# Reading the interface between a minibinder and DprA

The starting design is a 65-residue minibinder that lays two helices against DNA-processing protein DprA from Bacilli. All structures and binding outcomes described here are computational predictions, not measurements.

Target sequence: MTTREIAGLAEIAAPKLTKFLKSMEMIFNRKDSLYMEYLCGGFVTILDDDYPNTLREIYNPPAAFFYLGDIDLLKYKSIAIVGAREATWYGKRVTRELVRGLVDNCFVTVSGMALGIDTYVHEETIIAKGKTIAVVGCGFDTVYPIKNARLHEEIACNHLIITEYIRTSRPLPFHFPSRNRIIAGISKGTCIVEAKKRSGSLITAQLALDMGHEVFAVPGNILLPSSEGCHKLIQDGAKCVTCFSDILEEFYN

Starting binder: HLTKRERMKERAIEIVLRQLFDHLDKYDAVVNSGDDSDDNKDVASIVLKNIFKYLFVLVIFLNRN

The two are predicted to dock like this:
């Protein structure tokens, strides 16, 4: 669609939508507590100063997002760390070492609250007394996955959790690839710890590459499928990472 | 000749309209899939609710000075 076509549609639609929303605004103003329950937490649009400039510049940036916790965490340097939902002990241990090093160097960690590597990223950040950002694919009425209910509460209270989706949105499969663009977009770089050939975390890596951000991958055993995706990323030019210093080098030099 | 703020507003409107139309396309795809299951109706409802979110955001942008 051209800019002129977009402007024309907005001009035609706006009076009817404005009238409807003014009617809804009158209802919401009389029921302010209900309005807050509908939106649940903070609300940031792409026109607001709280919206990160790095996110504003990606392809198809979210027009708005919702948050719980400390929005100012988006102002700090951050690294996304993502990976397999069925992580190995190796993946868990590597995540711990990377997170500890990054936290000690004042990086905020970013992940998606999924099972496996995502969970370990958030948990190890909290243990290390750092700060973490969770980006989720559903509204805040739903904790997904349900096993992460305690982690969700901790992050909402003492860290930052953000979503593109309204309060009542349950997680749908197409929400998760879309959510991954926000993970990649708010981070200075993206590290993949463990991924099979067709892992969803490779979508996040590709999005980071498309944005011109750094992509890091952790090598693993060539005889096991758990790191095949990471090996493919390395073969395609992602930086092979064996310690946190390998990540830091790209941001201090 | 547009100011920096006016250019940002135009870009924000373009972005929200693109996302609105993308969700309208998803809604049409779900409704026209031939799948009449309760699960598919639930998917359609969730997509529709987020369409209303984009409409709400669009009105915010159109009314912002």
């Amino acid at each position: 669609m051209t800019t002129r076509e977009i402007a024309g549609l907005a001009e035609i639609a706006a009076p009817k939508l404005t009238k409807f929303l003014k009617s809804m605004e009158m209802i919401f103003n009389r029921k302010d507590s209900l309005y807050m329950e509908y939106l649940c937490g903070g609300f940031v649009t792409i026109l607001d100063d709280d919206y990160p400039n790095t996110l504003r510049e990606i392809y198809n940036p979210p027009a708005a997002f919702f948050y719980l916790g400390d929005i100012d965490l988006l102002k700090y340097k951050s690294i996304a760390i993502v990976g397999a939902r069925e992580a190995t002990w190796y993946g868990k241990r590597v995540t711990r070492e990377l997170v500890r090093g990054l936290v000690d160097n004042c990086f905020v960690t970013v992940s998606g609250m999924a099972l496996g590597i995502d969970t370990y990223v958030h948990e190890e950040t909290i243990i290390a007394k750092g700060k973490t950002i969770a980006v989720v694919g559903c509204g805040f009425d739903t904790v997904y996955p349900i096993k992460n209910a305690r982690l969700h509460e901790e992050i909402a209270c003492n860290h930052l959790i953000i979503t593109e989706y309204i309060r009542t949105s349950r997680p749908l499969p197409f929400h998760f690839p879309s959510r991954n663009r926000i993970i990649a977009g708010i981070s200075k770089g993206t590290c993949i710890v463990e991924a099979k050939k067709r892992s969803g975390s490779l979508i996040t890596a590709q999005l980071a590459l498309d944005m011109g951000h750094e992509v890091f991958a952790v090598p693993g055993n060539i005889l096991l499928p758990s790191s095949e995706g990471c090996h493919k990323l390395i073969q395609d030019g992602a930086k092979c990472v064996t310690c946190f210093s390998d990540i830091l080098e790209e941001f201090y030099n | 000749h547009l100011t920096k703020r006016e250019r940002m507003k135009e870009r924000a409107i373009e972005i929200v309209l693109r996302q609105l139309f993308d969700h309208l396309d998803k809604y049409d795809a779900v409704v026209n899939s031939g799948d009449d299951s309760d699960d598919n109706k639930d998917v359609a409802s969730i997509v529709l609710k987020n369409i209303f979110k984009y409409l709400f955001v669009l009105v915010i942008f159109l009314n912002r000075n």

The binder's first helix crosses target Leu47 and the stretch from Asn60 to Ala63. Its second runs from the target loop spanning Glu164 to Leu172 toward a hydrophobic surface around Phe43. Each round makes substitutions in the running best, initially this design.

## The central patch and neighboring loops

Problem 1. How do L2M, E14L and K53F fare together?

Solution. The variant scores above the start, and all three carry forward. Binder Met2 makes no lasting contact, and Leu14 touches target Ile6 as glutamate did. In the second helix, Phe53 gives up lysine's hydrogen bond to the target Glu164 backbone, keeps Phe43, Phe66 and Ile166, and adds Tyr38. A ring plausibly suits this aromatic patch, though no substitution is tested alone.

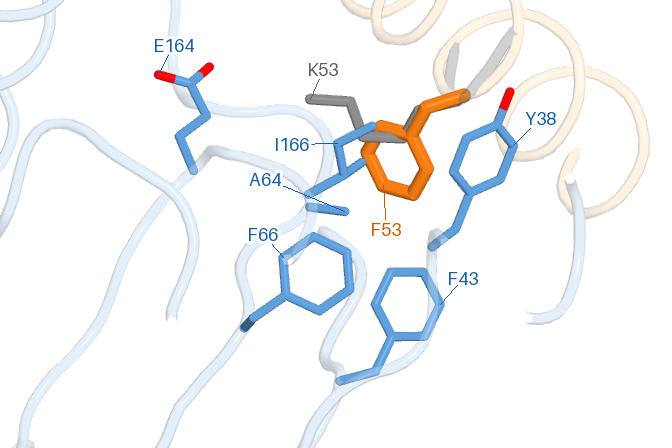
K53F beside target Tyr38, Phe43 and Phe66, with the old side chain gray, the new one orange and target residues blue. Throughout, dashed lines are the polar contacts of just the one model drawn; the text counts only contacts that most of the models share.

Problem 2. What happens with I46L and N50W in the second helix?

Solution. The pair is inferior by the score and is dropped. Binder Leu46 keeps target Ser169 but loses Arg170 and Leu172, while Trp50 rests against target Tyr165 and Ile166 and hydrogen-bonds to Ser169. Some first-helix contacts also disappear, so the bulky ring may disturb the fit, but either substitution could be responsible.

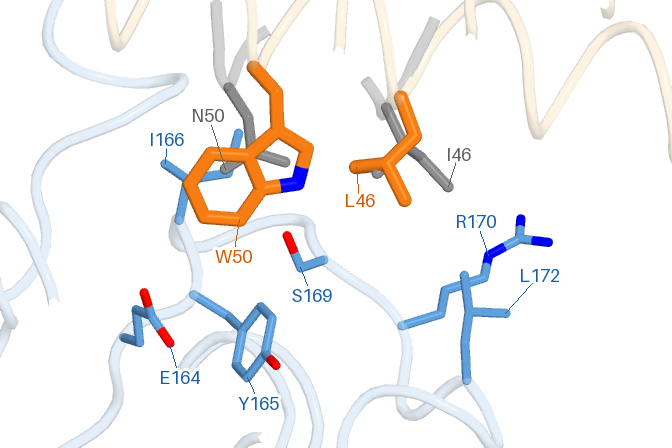
I46L and N50W near target Tyr165, Ile166, Ser169 and Leu172.

Problem 3. Where do R18L and L24W, in the first helix, place the design?

Solution. It scores below the running best, which stands. Binder Arg18 hydrogen-bonds to target Tyr59 and lies against Asn60, whereas Leu18 holds neither. Position 24 stays out of contact, making the lost polar interaction the likelier cause.

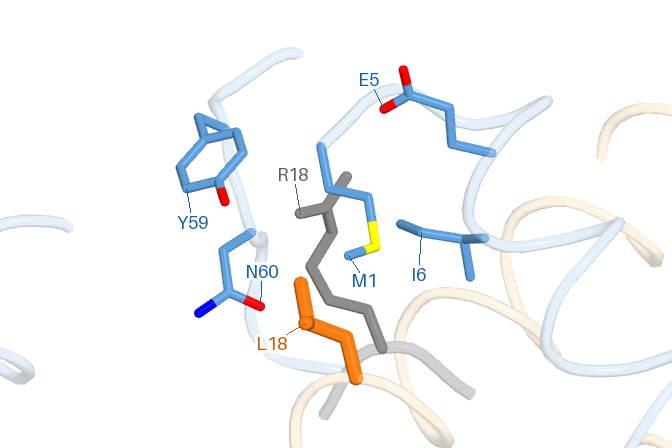
R18L near target Tyr59 and Asn60.

Problem 4. What does F53D do alone?

Solution. It scores far below the running best and is discarded. Binder Asp53 gives up the ring's packing and brings a negative charge close to target Glu164, and the binder shifts. Charge repulsion and lost hydrophobic contact probably both contribute.

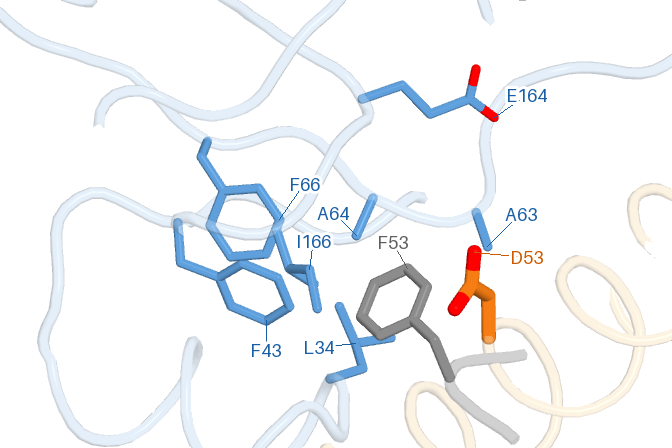
F53D among target Phe43, Phe66 and Glu164.

## The binder's tail

Problem 5. How does R64W, in the terminal loop, compare?

Solution. Tryptophan is superior by the score and joins the running best. Binder Arg64 touches target Leu47, hydrogen-bonds to its backbone and forms a salt bridge with Asp48. Trp64 retains only the Leu47 packing, suggesting that covering this leucine is worth more than those polar links.

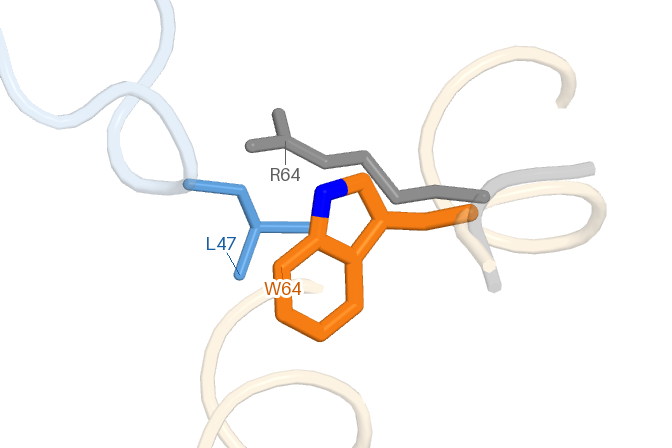
R64W beside target Leu47.

Problem 6. What follows from W64M?

Solution. The design is far inferior by the score, so Trp64 stays. Both side chains touch target Leu47, although binder Arg18 loses target Asn60 and binder Phe61 loses target Ala63. A broad, flat group may cover the leucine better than a flexible chain, but the contacts hardly explain so large a drop.

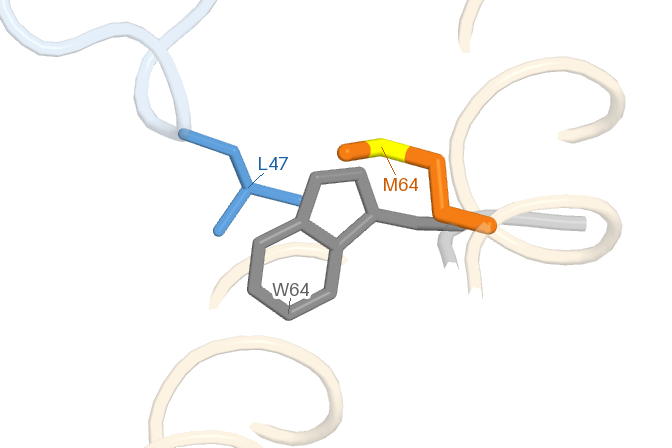
W64M beside target Leu47.

## Along both helices

Problem 7. How do L24I and V47I, one in each helix, perform?

Solution. Together they score above the running best, and both are kept. Binder Ile24 reaches target Phe20, where leucine had no partner. Ile47, one carbon larger than valine, keeps target Phe174 and adds Leu172. Either or both may improve the hydrophobic fit.

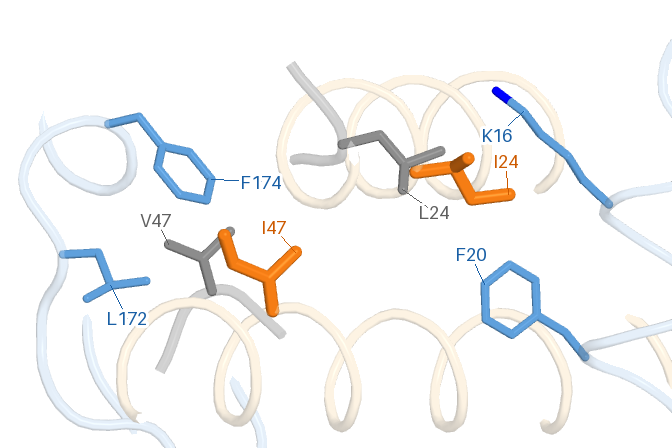
L24I and V47I with target Phe20, Leu172 and Phe174.

Problem 8. What is the effect of R18N?

Solution. The score is about level, and Arg18 remains. Binder Asn18 hydrogen-bonds to target Asn60 in place of arginine's bond to Tyr59. Taken with the leucine variant, this suggests that a polar link to the loop matters more than a positive charge.

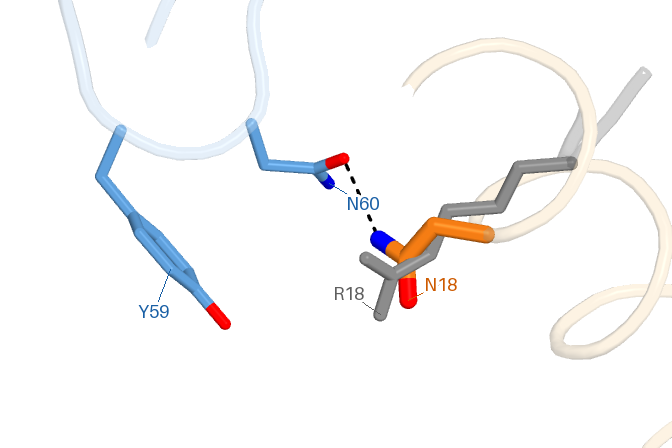
R18N beside target Tyr59 and Asn60.

Problem 9. What comes of combining V16Y, I46Y and F53L?

Solution. The combination scores far below the running best and is set aside. The binder cannot be placed reliably, so its new contacts are unknown. Tyrosines might crowd the places where binder Val16 meets target Ala63 and binder Ile46 meets the Ser169 loop, and leucine might underfill the aromatic patch. These possibilities cannot be separated.

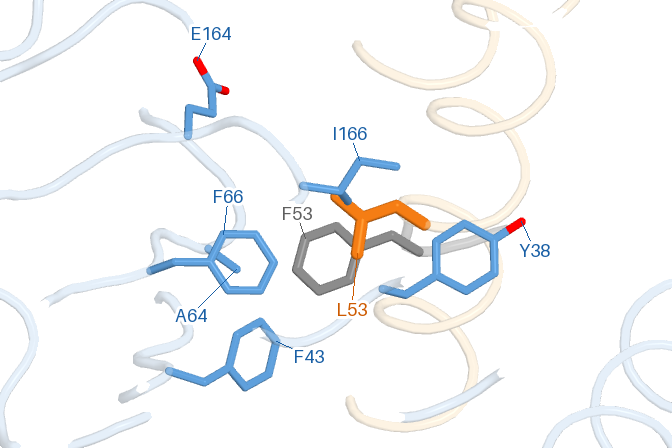
F53L with target Tyr38, Phe43, Phe66 and Ile166.

Problem 10. How does N50Q fare?

Solution. It is superior by the score and carries forward. Binder Asn50 hydrogen-bonds to target Ser169, whereas Gln50 bonds to the backbone of target Glu164 and Ile166 and leans on Tyr165. The extra methylene apparently gives the amide the reach it needs.

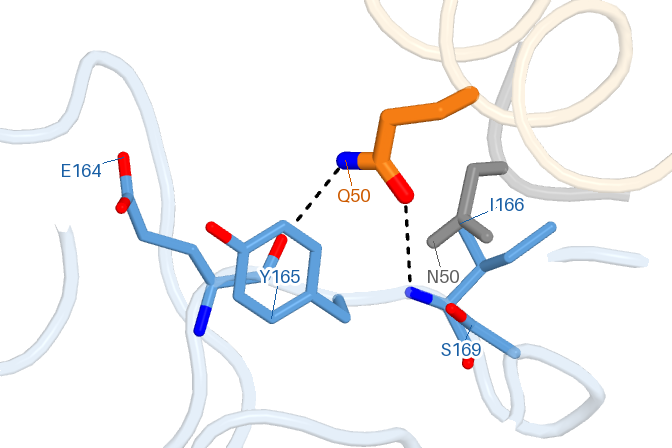
N50Q near target Glu164, Tyr165, Ile166 and Ser169.

Problem 11. What do I15R and L62K bring?

Solution. The variant scores below the running best, and neither is retained. Binder Arg15 keeps target Pro61 but loses Ala63, while position 62 has no stable partner before or after. Nearby, binder Arg11 and Gln19 lose hydrogen bonds to target Arg56, Asn60 and Pro61, though Gln19 gains one to Glu164. A long, charged side chain at 15 may unsettle this stretch, but Lys62 could contribute.

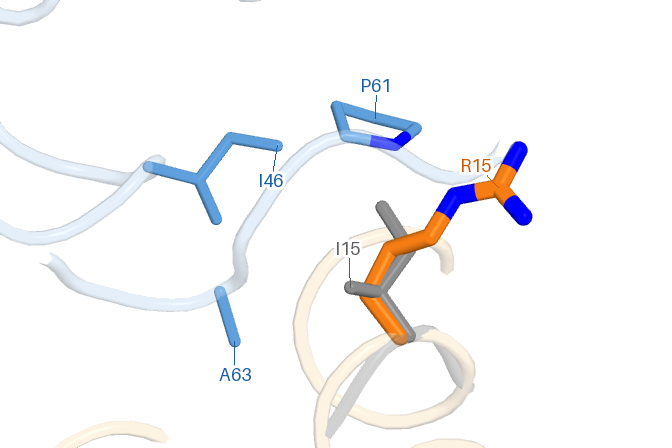
I15R near target Pro61 and Ala63.

## Around the rim of the interface

Problem 12. How do I46N and K49Q compare with the running best?

Solution. They score about the same and are not adopted. Binder Asn46 loses target Leu172 but hydrogen-bonds to the backbone of Thr168 and Arg170. Binder Gln49 exchanges contact with target Ile166 for a hydrogen bond to Thr168. Polar gains may offset the lost packing.

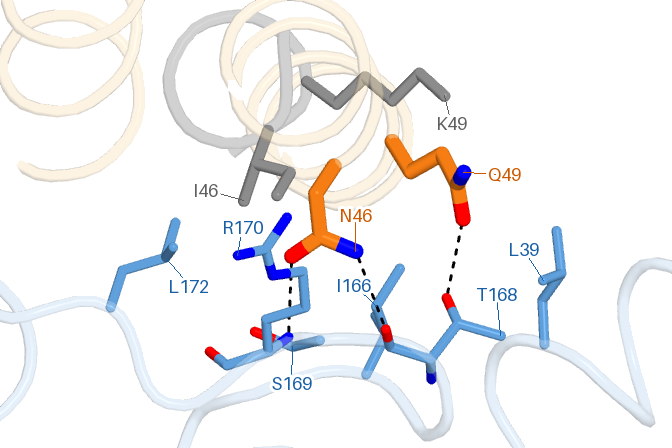
I46N and K49Q along target Ile166, Thr168, Arg170 and Leu172.

Problem 13. What does L55M do in the second helix?

Solution. The score barely moves, so Leu55 stays. Binder Met55 reaches target Phe20 and Leu21, where leucine has no persistent contact. The contacts do not explain why this brings no benefit.

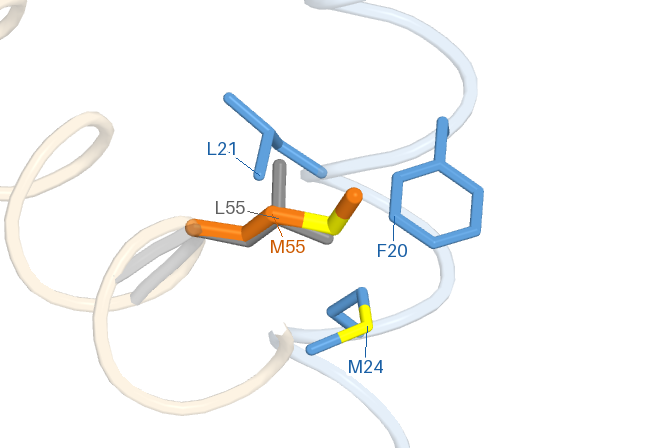
L55M near target Phe20, Leu21 and Met24.

Problem 14. And I13Q in the first helix?

Solution. It roughly ties with the running best, which is unchanged. Neither side chain at binder position 13 consistently touches the target, which probably explains the tolerance.

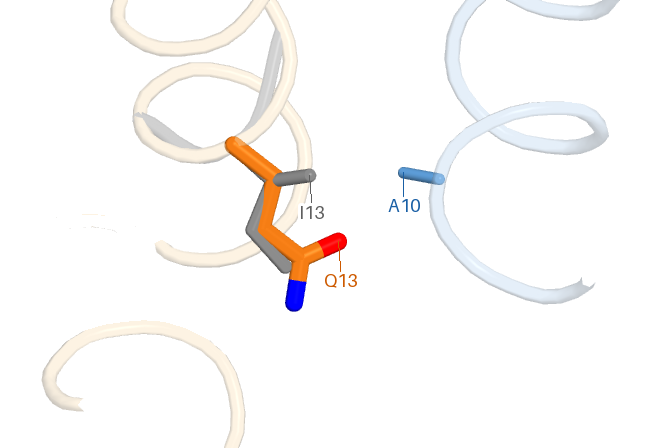
I13Q near target Ala10.

Problem 15. What happens with D39I, early in the second helix?

Solution. The designs are comparable by the score, and Asp39 remains. Isoleucine removes a salt bridge to target Arg170, while binder Leu58 picks up target Leu17. The bridge may be dispensable because binder Asp42 also pairs with that arginine.

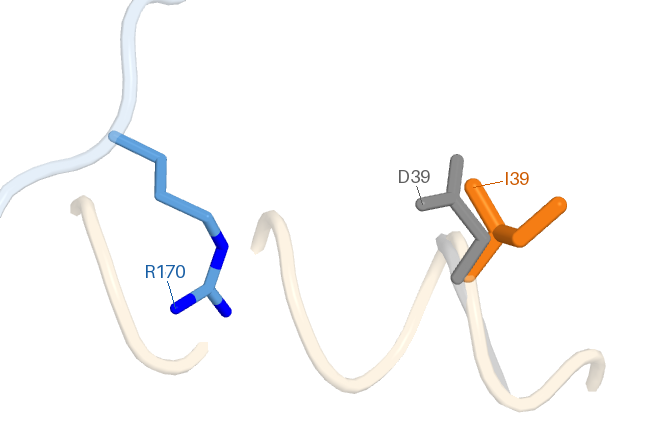
D39I near target Arg170.

Problem 16. Where does K49Y land?

Solution. It scores alongside the running best and is not kept. Binder Tyr49 meets target Tyr35 instead of Ile166, apparently an even exchange.

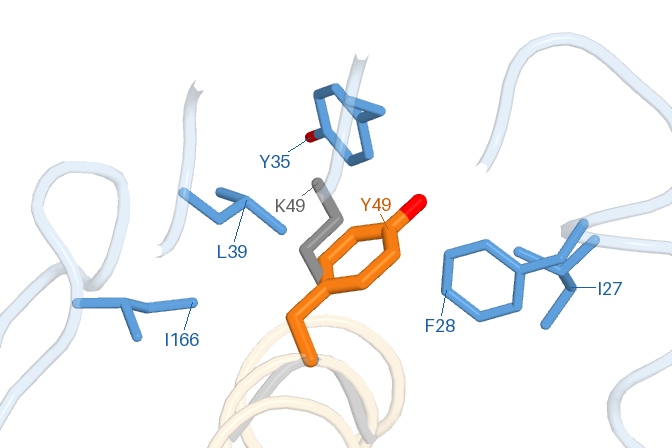
K49Y with target Tyr35, Leu39 and Ile166.

Problem 17. How do E10N and K49W perform?

Solution. Neither carries forward, as the score is essentially unchanged. Binder position 10, in the first helix, remains without a partner, and Trp49 trades target Ile166 for Tyr35 and Leu39. Position 49 seems able to find a neighbor for quite different side chains.

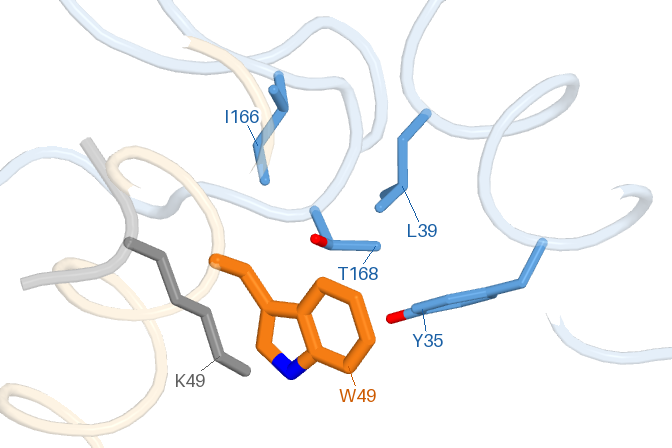
K49W with target Tyr35, Leu39 and Ile166.

Problem 18. What results from E10Q and I15W?

Solution. The pair is about equal by the score, leaving the running best in place. Binder Gln10 gains contact with target Ile6. Binder Trp15 keeps target Pro61 and swaps Ala63 for Tyr59 and Asn60, suggesting room for a larger hydrophobic group.

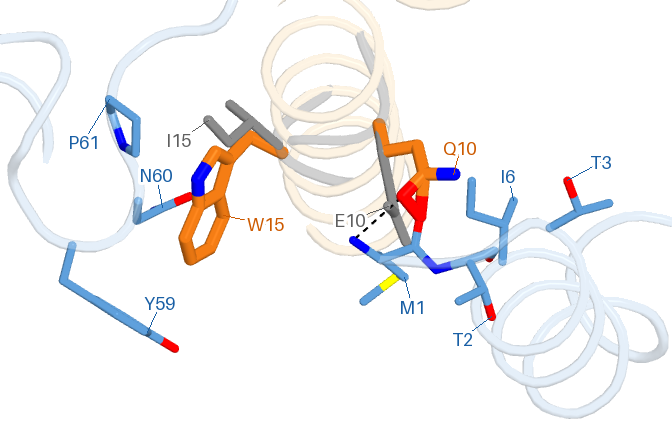
E10Q and I15W near target Ile6, Tyr59, Asn60 and Pro61.

## The whole interface

The overall best design comes from round 10 and scores far above the start, with a confidently predicted interface. It carries L2M, E14L, L24I, V47I, N50Q, K53F and R64W.

Final binder: HMTKRERMKERAILIVLRQLFDHIDKYDAVVNSGDDSDDNKDVASIILKQIFFYLFVLVIFLNWN

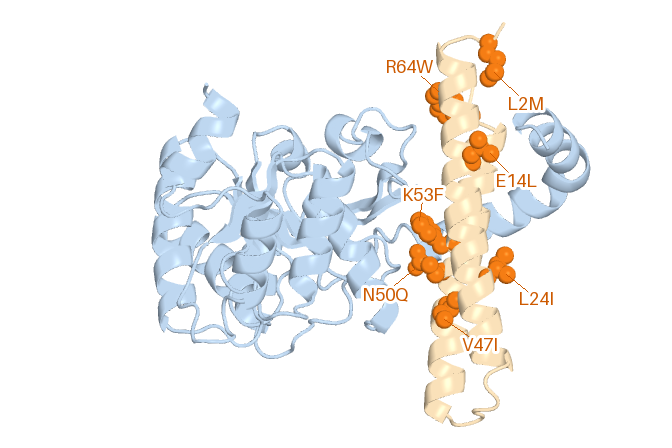
The final complex, with the target pale blue, the binder pale orange and side chains that differ from the start as orange spheres.

The predictions favor phenylalanine at binder position 53 against target Phe43 and Phe66, tryptophan at 64 over target Leu47, and glutamine at 50 reaching the target backbone at Glu164 and Ile166. Isoleucines at binder positions 24 and 47 are favored as a pair. Along the target's Tyr59 to Ala63 stretch, the preferred designs have a hydrophobic side chain at binder position 15 and a hydrogen-bonding one at 18. Binder Gln19 also bonds there, though it is never varied.

Binder positions 10, 13, 39, 49 and 55 tolerate the substitutions tried, so an added contact does not by itself improve predicted binding. The predictions most clearly disfavor aspartate at 53 and methionine at 64. With less certainty, because these come in combinations, they also argue against arginine at 15, leucine at 18, 46 or 53, tryptophan at 50, and tyrosine at 16 or 46.